Interviewer: The target is a CRM domain-containing protein from Zetaproteobacteria: MALSSKERKELKARAHHLKPVIRIGQKGITENLVLETEQALDTHELIKVHIAGENGSECKASGLELARQSHAEVVDHIGKTTILYRKQQTQS

The starting binder is an antibody Fv: VH: QVQLVQSGGGVVQPGRSLKLSCLASGYSYTDPASNWVKQRPGRGLEWIGRINRKGNYAHYNQDFKDRFTISRDKSKNTLYLQMNSLRPEDTAVYYCARTDEPLLLDWGQGTLVTVSS VL: DIQMTQSPSTLSASVGDRVTITCKASENIYNDLSWYQQKPGKAPKLLIYGASNLQTGVPSRFSGSGSGTDFTLTISSLQPDDFATYYCGQNYVILKTFGQGTKVEVK

Computed backbone of the complex, before any changes:
Amino acid sequence: MALSSKERKELKARAHHLKPVIRIGQKGITENLVLETEQALDTHELIKVHIAGENGSECKASGLELARQSHAEVVDHIGKTTILYRKQQTQS
Amino acid sequence: QVQLVQSGGGVVQPGRSLKLSCLASGYSYTDPASNWVKQRPGRGLEWIGRINRKGNYAHYNQDFKDRFTISRDKSKNTLYLQMNSLRPEDTAVYYCARTDEPLLLDWGQGTLVTVSS
Amino acid sequence: DIQMTQSPSTLSASVGDRVTITCKASENIYNDLSWYQQKPGKAPKLLIYGASNLQTGVPSRFSGSGSGTDFTLTISSLQPDDFATYYCGQNYVILKTFGQGTKVEVK
């Protein structure tokens, strides 16, 4: 189930003052980047990703792909920044 | 020194299932084996997938995603490959491998699976 | 998917020969390439990582070069222990892929 409108709004507010902990650089989405992103999501649940690129459309596409590979939801995309969320699940 | 000891292979009929095991020793339980690789006789290496350190997310080669599942039991320091709806082309040696990101550094001895009528 | 193509598929050589194996990636993988050696009945063994870095314990007669899409494994003076099958594999993206292998056999 995707995030509700209310959940998304709350997550956007929490994300506003976060510093980027993940950066998509010149190499794009590498194995190391995906694994690092998953580890960051396991630690923080909500992270900010900075994307190197010339325009917001390319940056949005990269952010969406990283979310897909990292099993995360996209909360927001602002300029060269994408906000990812993945709620921890307790092992049943 | 790291050792990966595999088990669970054998001869099975098409359509059946097998669960392969890979036990890690010589390491703490926080860094167990994480990858599976297939090698058919006389053929090259084919990556099946990997599971993250927590064991809650896995990545798969699309060719295997619908029939194969990777899991682990942290309490037993054991990595598993569940193989369903087996086909003759699944006949191969299966290796588990530990990553020292991104490298497949330590490999198990391999487990032969034979799928035949 | 990133396809890895090795050549040759089979190579006949004598002890003392200089052996060269090539690996081509279908797209830029920078230097994120590894070479593996596999002997019959055994698991692959990592020889070279990052295109040119020798793994601990690998003899110095092995060397790797290249970047981008074209890579080379060289054995400067082939020894009896070097008759084996060699694979390249890319570590650039999470979906790992390997070349089809190069069998180095006695001439």

Where do they meet?

Designer: On the target helix carrying Glu31, Val34, Leu35, Glu38 and Asp42, and on nearby loops bearing Lys27, His71 and Arg86. HC and LC mark the antibody's heavy and light chains, each numbered sequentially, and unprefixed residues are the target's. All structures and binding outcomes here are computed, and none has been measured.

Interviewer: The first step combines HC R53Y and P102Y with LC Y92N and V93Y. What happens?

Designer: Predicted binding is weaker than for the reference, our best design so far. LC Tyr92 originally lies against Thr30 and hydrogen-bonds to the backbone of Lys27, while the other three touch the target little or not at all. The variant cannot be placed reliably, and no single mutation can be blamed.

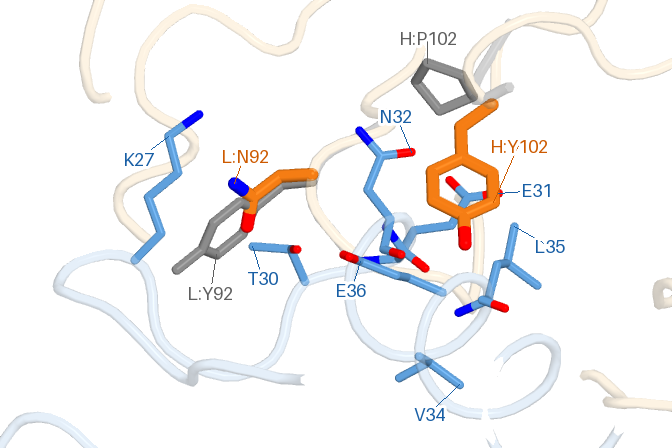
HC P102Y and LC Y92N overlaid on the earlier pose near Lys27, Thr30 and Glu31, with old side chains gray, new ones orange and target residues blue. Here and below, any dashes link polar atoms that lie close in one sampled model; the discussion ignores those that don't recur across predictions.

Interviewer: And LC Y92F alone?

Designer: It comes out behind in the prediction, with an uncertain pose. Phenylalanine keeps the ring but lacks the hydroxyl, so losing the bond to Lys27 may matter in this setting.

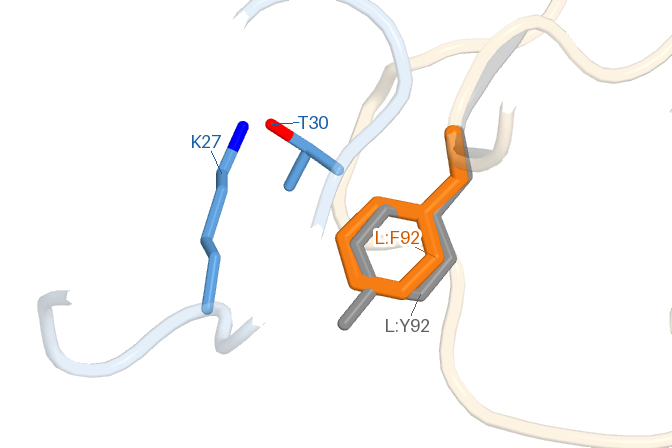
LC Y92F overlaid on the earlier pose beside Lys27 and Thr30.

Interviewer: What about LC I94V?

Designer: It is predicted to be neutral, so the reference stays. The shorter valine in CDR-L3 still meets Glu31 and Val34. It loses Leu35, as does HC Glu101, apparently at little cost.

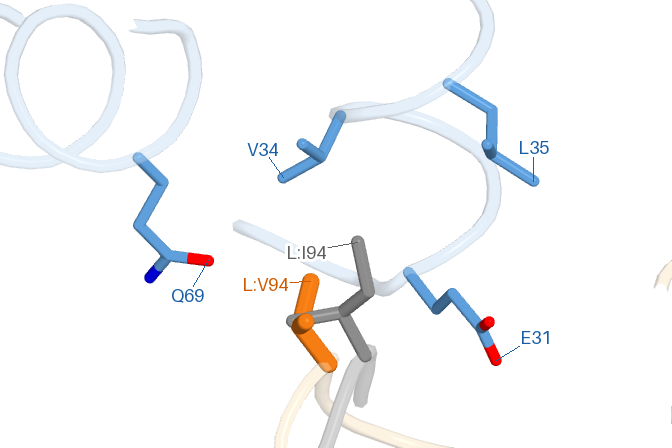
LC I94V with Glu31, Val34 and Leu35.

Interviewer: What does LC D32N do?

Designer: The modelled interface deteriorates. This CDR-L1 aspartate forms a salt bridge with Lys27. Asparagine is similar in size but uncharged, which probably explains why no dependable pose emerges.

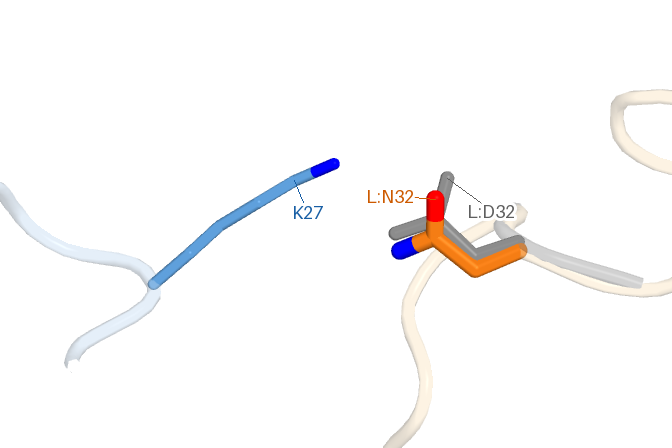
LC D32N overlaid on the earlier pose beside Lys27.

Interviewer: How does LC V93T fare?

Designer: It is expected to be a weaker binder, and its placement is unclear. LC Val93 only grazes Ile29 and Glu31, so the contacts don't explain this.

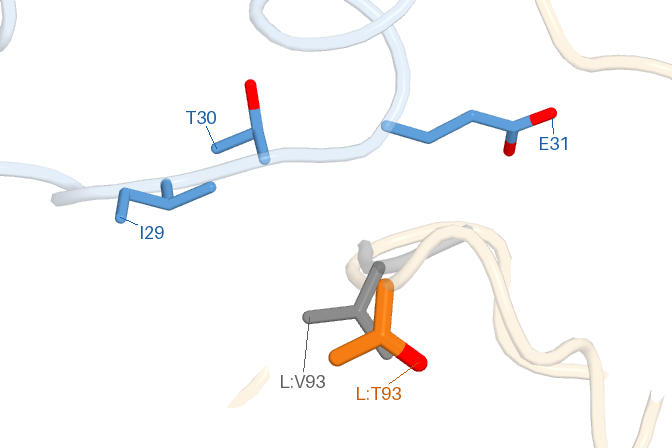
LC V93T overlaid on the earlier pose near Ile29, Thr30 and Glu31.

Interviewer: And LC V93Y?

Designer: Predicted binding is weaker, again without a settled pose. Since both a small polar group and a large ring do worse, valine may help shape CDR-L3.

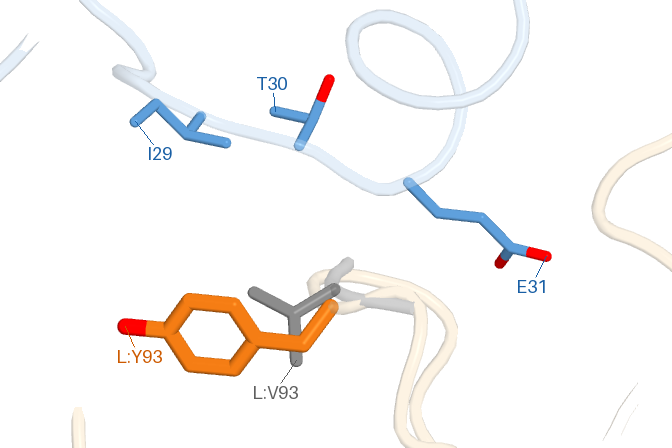
LC V93Y overlaid on the earlier pose near Ile29, Thr30 and Glu31.

Interviewer: Suppose we combine HC R50N, Y57E, A58S and E101S.

Designer: The set is predicted to be deleterious. It removes the CDR-H2 arginine that pairs with Glu31, the ring resting on His71 and Arg86, and the glutamate touching Leu35. Any of these losses could account for the unresolved pose.

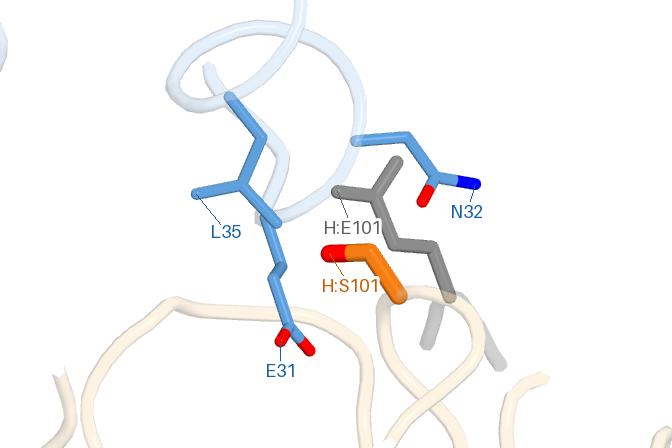
HC E101S overlaid on the earlier pose near Glu31, Asn32 and Leu35.

Interviewer: What about HC Y29L, R53A and K54G with LC K96L?

Designer: That comes out behind in the prediction and has no clear placement. The first two positions make no lasting contact, but HC Lys54 touches Asp42 and LC Lys96 pairs with Glu31. Removing positive charges beside acidic residues is a plausible cause.

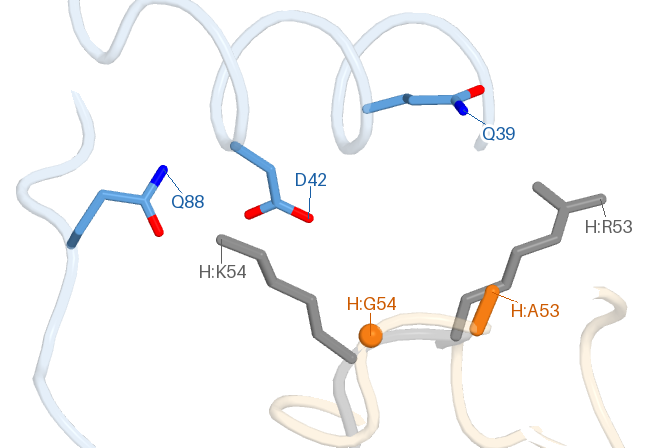
HC K54G and R53A overlaid on the earlier pose near Gln39, Asp42 and Gln88.

Interviewer: What happens with HC P102S?

Designer: Predicted binding is stronger, and this becomes the reference. The CDR-H3 proline only brushes Glu31 and Asn32, whereas serine settles against Glu31. HC Arg50 gains a salt bridge with Glu38 and the HC Ala58 backbone bonds to His71, though HC Glu101 and LC Ile94 lose Leu35. A more flexible loop may let the antibody reseat.

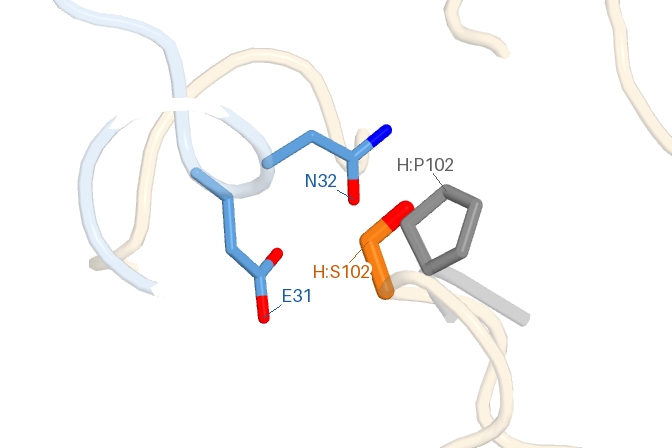
HC P102S with Glu31 and Asn32.

Interviewer: And HC K54D and E101G with LC V93R and K96L?

Designer: The modelled interface deteriorates sharply, leaving no credible pose. The two lysines form salt bridges with Asp42 and Glu31 in the reference. Both are removed, and the new aspartate may repel Asp42, though the other mutations could contribute.

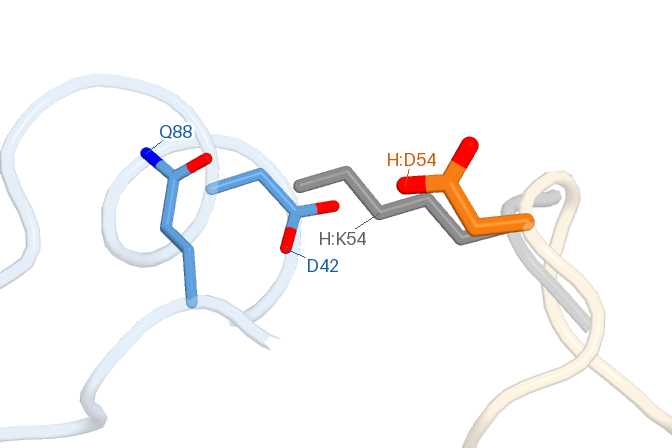
HC K54D overlaid on the earlier pose near Asp42 and Gln88.

Interviewer: How about HC N56Q?

Designer: It is predicted to be beneficial and is carried forward. Asparagine in CDR-H2 skims Gln89 and Gln91. Glutamine, one carbon longer, lies against Gln89 and hydrogen-bonds to its backbone, which may explain the gain.

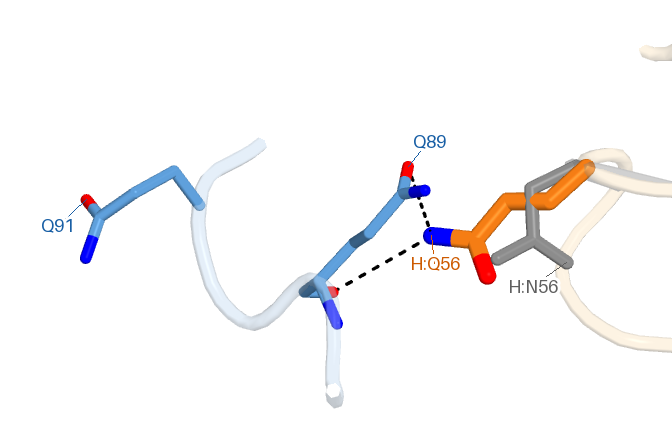
HC N56Q with Gln89 and Gln91.

Interviewer: What of HC T99Q with LC Y92F, I94V and K96R?

Designer: The modelled interface improves, and all four join the reference. HC Gln99 hydrogen-bonds to Glu31, which threonine hardly reaches. LC Arg96 keeps the salt bridge to Glu31 and adds close contact, while HC Arg50 regains a bridge there that had lapsed. LC Val94 retains Glu31 and Val34. LC Phe92 loses the bond to Lys27 but still lies against it and Thr30. Earlier, LC Y92F alone is unfavorable, so the richer network around Glu31 may compensate, but no mutation can take sole credit.

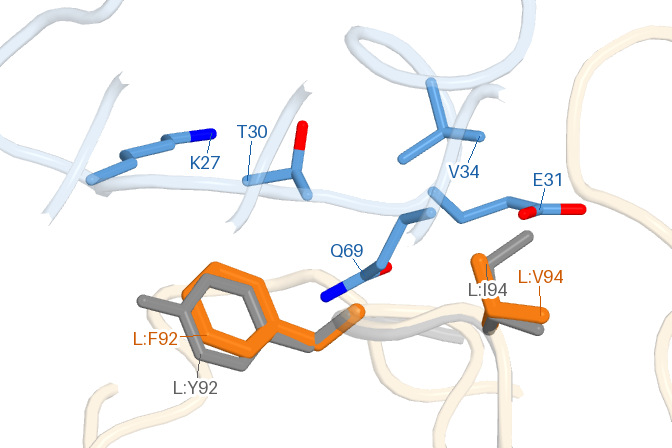
LC Y92F and I94V with Lys27, Thr30, Glu31 and Val34.

Interviewer: What does LC F92G do?

Designer: Predicted binding is much weaker. Glycine keeps the backbone hydrogen bond with Glu31 but has no ring to cover Lys27 and Thr30, and contacts around Glu31 shift. The ring's surface therefore seems important.

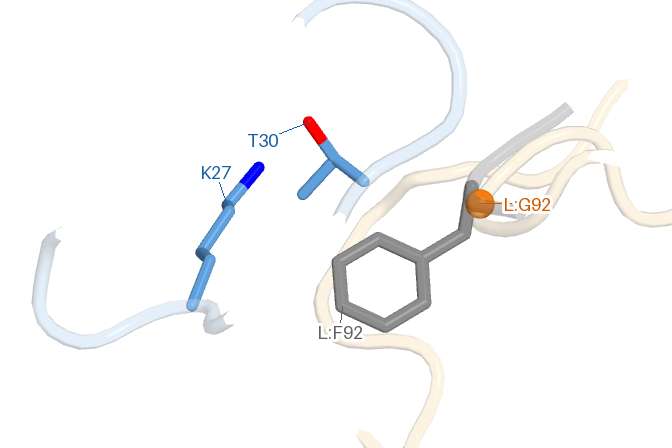
LC F92G with Lys27 and Thr30.

Interviewer: And HC R50L?

Designer: It falls far behind in the prediction, with no trustworthy pose. Arginine bridges both Glu31 and Glu38. Leucine can pair with neither, probably leaving those charges poorly satisfied.

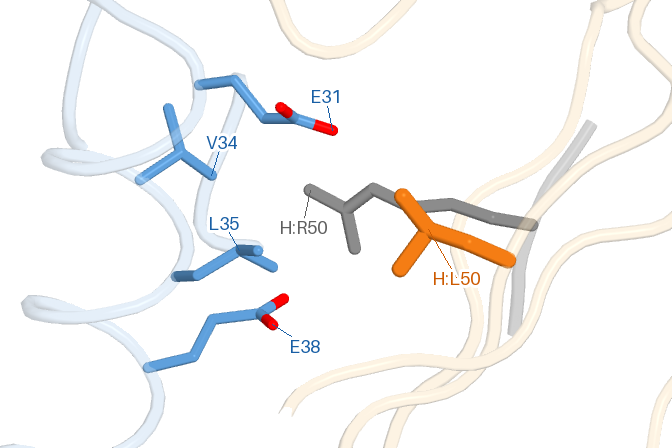
HC R50L overlaid on the earlier pose near Glu31, Leu35 and Glu38.

Interviewer: What about HC K54T?

Designer: Predicted binding is essentially unchanged, and the reference stays. Here lysine rests against Asp42 without a salt bridge, while threonine only skims Asp42 and Gln91. That contact appears dispensable.

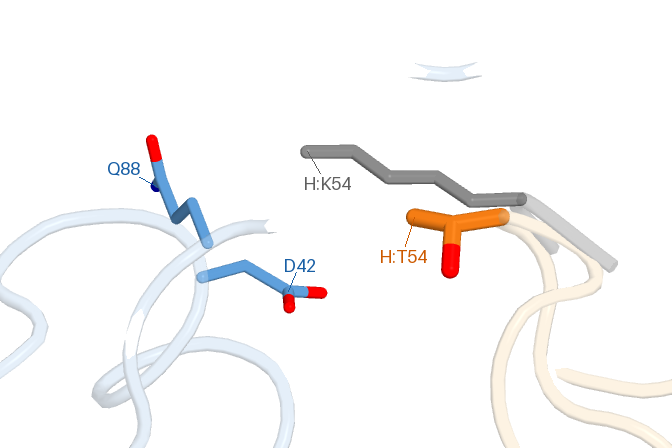
HC K54T with Asp42 and Gln88.

Interviewer: How do HC P32V, Y57W and A58M fare with LC R96K?

Designer: The variant is expected to be a weaker binder. HC Val32 in CDR-H1 loses proline's contact with Leu35. HC Trp57 still covers His71, Arg86 and Gln89 but lacks tyrosine's hydrogen bond to Gln89. HC Met58 keeps the backbone bond to His71, and LC Lys96 keeps its salt bridge but fits less closely against Glu31. Small losses may add up.

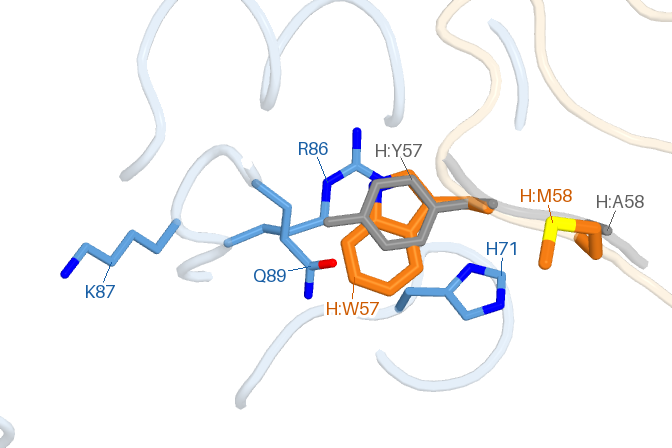
HC Y57W and A58M with His71, Arg86 and Gln89.

Interviewer: And HC Q56T?

Designer: It comes out level in the prediction and is not kept. In this reference, glutamine touches Gln89 without its earlier hydrogen bond, so threonine's lighter contact may give up little.

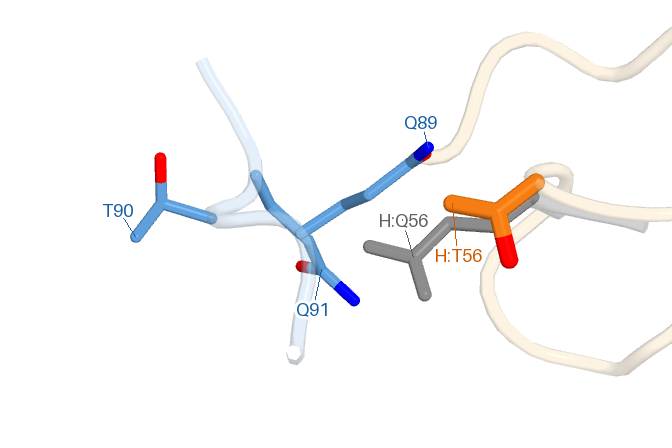
HC Q56T with Gln89, Thr90 and Gln91.

Interviewer: What about HC R50S, K54L and Q56R with LC N91R?

Designer: Predicted binding is far weaker, and the pose is undetermined. HC Arg50's two salt bridges go, and the residues touching Asp42 and Gln89 change, as does one grazing Glu31. Losing that arginine is a likely cause, given HC R50L, but it isn't isolated here.

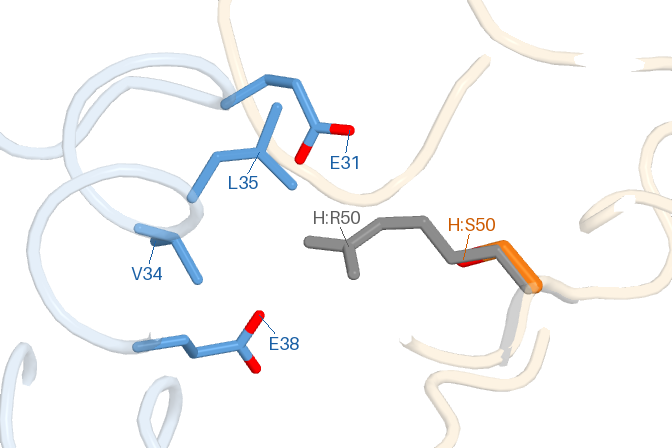
HC R50S overlaid on the earlier pose near Glu31, Leu35 and Glu38.

Interviewer: Which design is best overall?

Designer: The one carrying HC N56Q, T99Q and P102S with LC Y92F, I94V and K96R: VH: QVQLVQSGGGVVQPGRSLKLSCLASGYSYTDPASNWVKQRPGRGLEWIGRINRKGQYAHYNQDFKDRFTISRDKSKNTLYLQMNSLRPEDTAVYYCARQDESLLLDWGQGTLVTVSS VL: DIQMTQSPSTLSASVGDRVTITCKASENIYNDLSWYQQKPGKAPKLLIYGASNLQTGVPSRFSGSGSGTDFTLTISSLQPDDFATYYCGQNFVVLRTFGQGTKVEVK

Its predicted binding is much stronger than the starting design's, and confidence in the modelled interface is moderate.

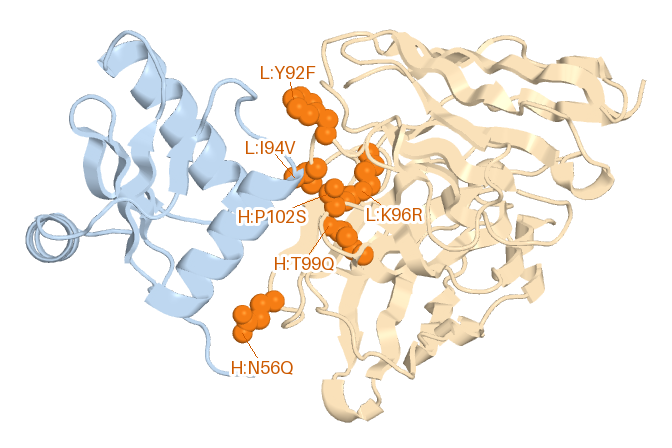
The final complex, with the target pale blue, the binder pale orange and side chains that differ from the start as orange spheres.

Interviewer: So what does this target want from a binder?

Designer: The predictions favor positive and polar side chains around Glu31: arginine at HC 50, which also reaches Glu38, arginine at LC 96, glutamine at HC 99 and serine at HC 102. Lys27 is best met by aspartate at LC 32 and an aromatic ring at LC 92. Valine or isoleucine at LC 94 covers Val34, and HC Tyr57 lies across His71, Arg86 and Gln89. HC 54 and 56, at the edge, each tolerate threonine. The predictions argue against removing the charge at HC 50 or LC 32, stripping the ring from LC 92, or replacing LC Val93 with threonine or tyrosine.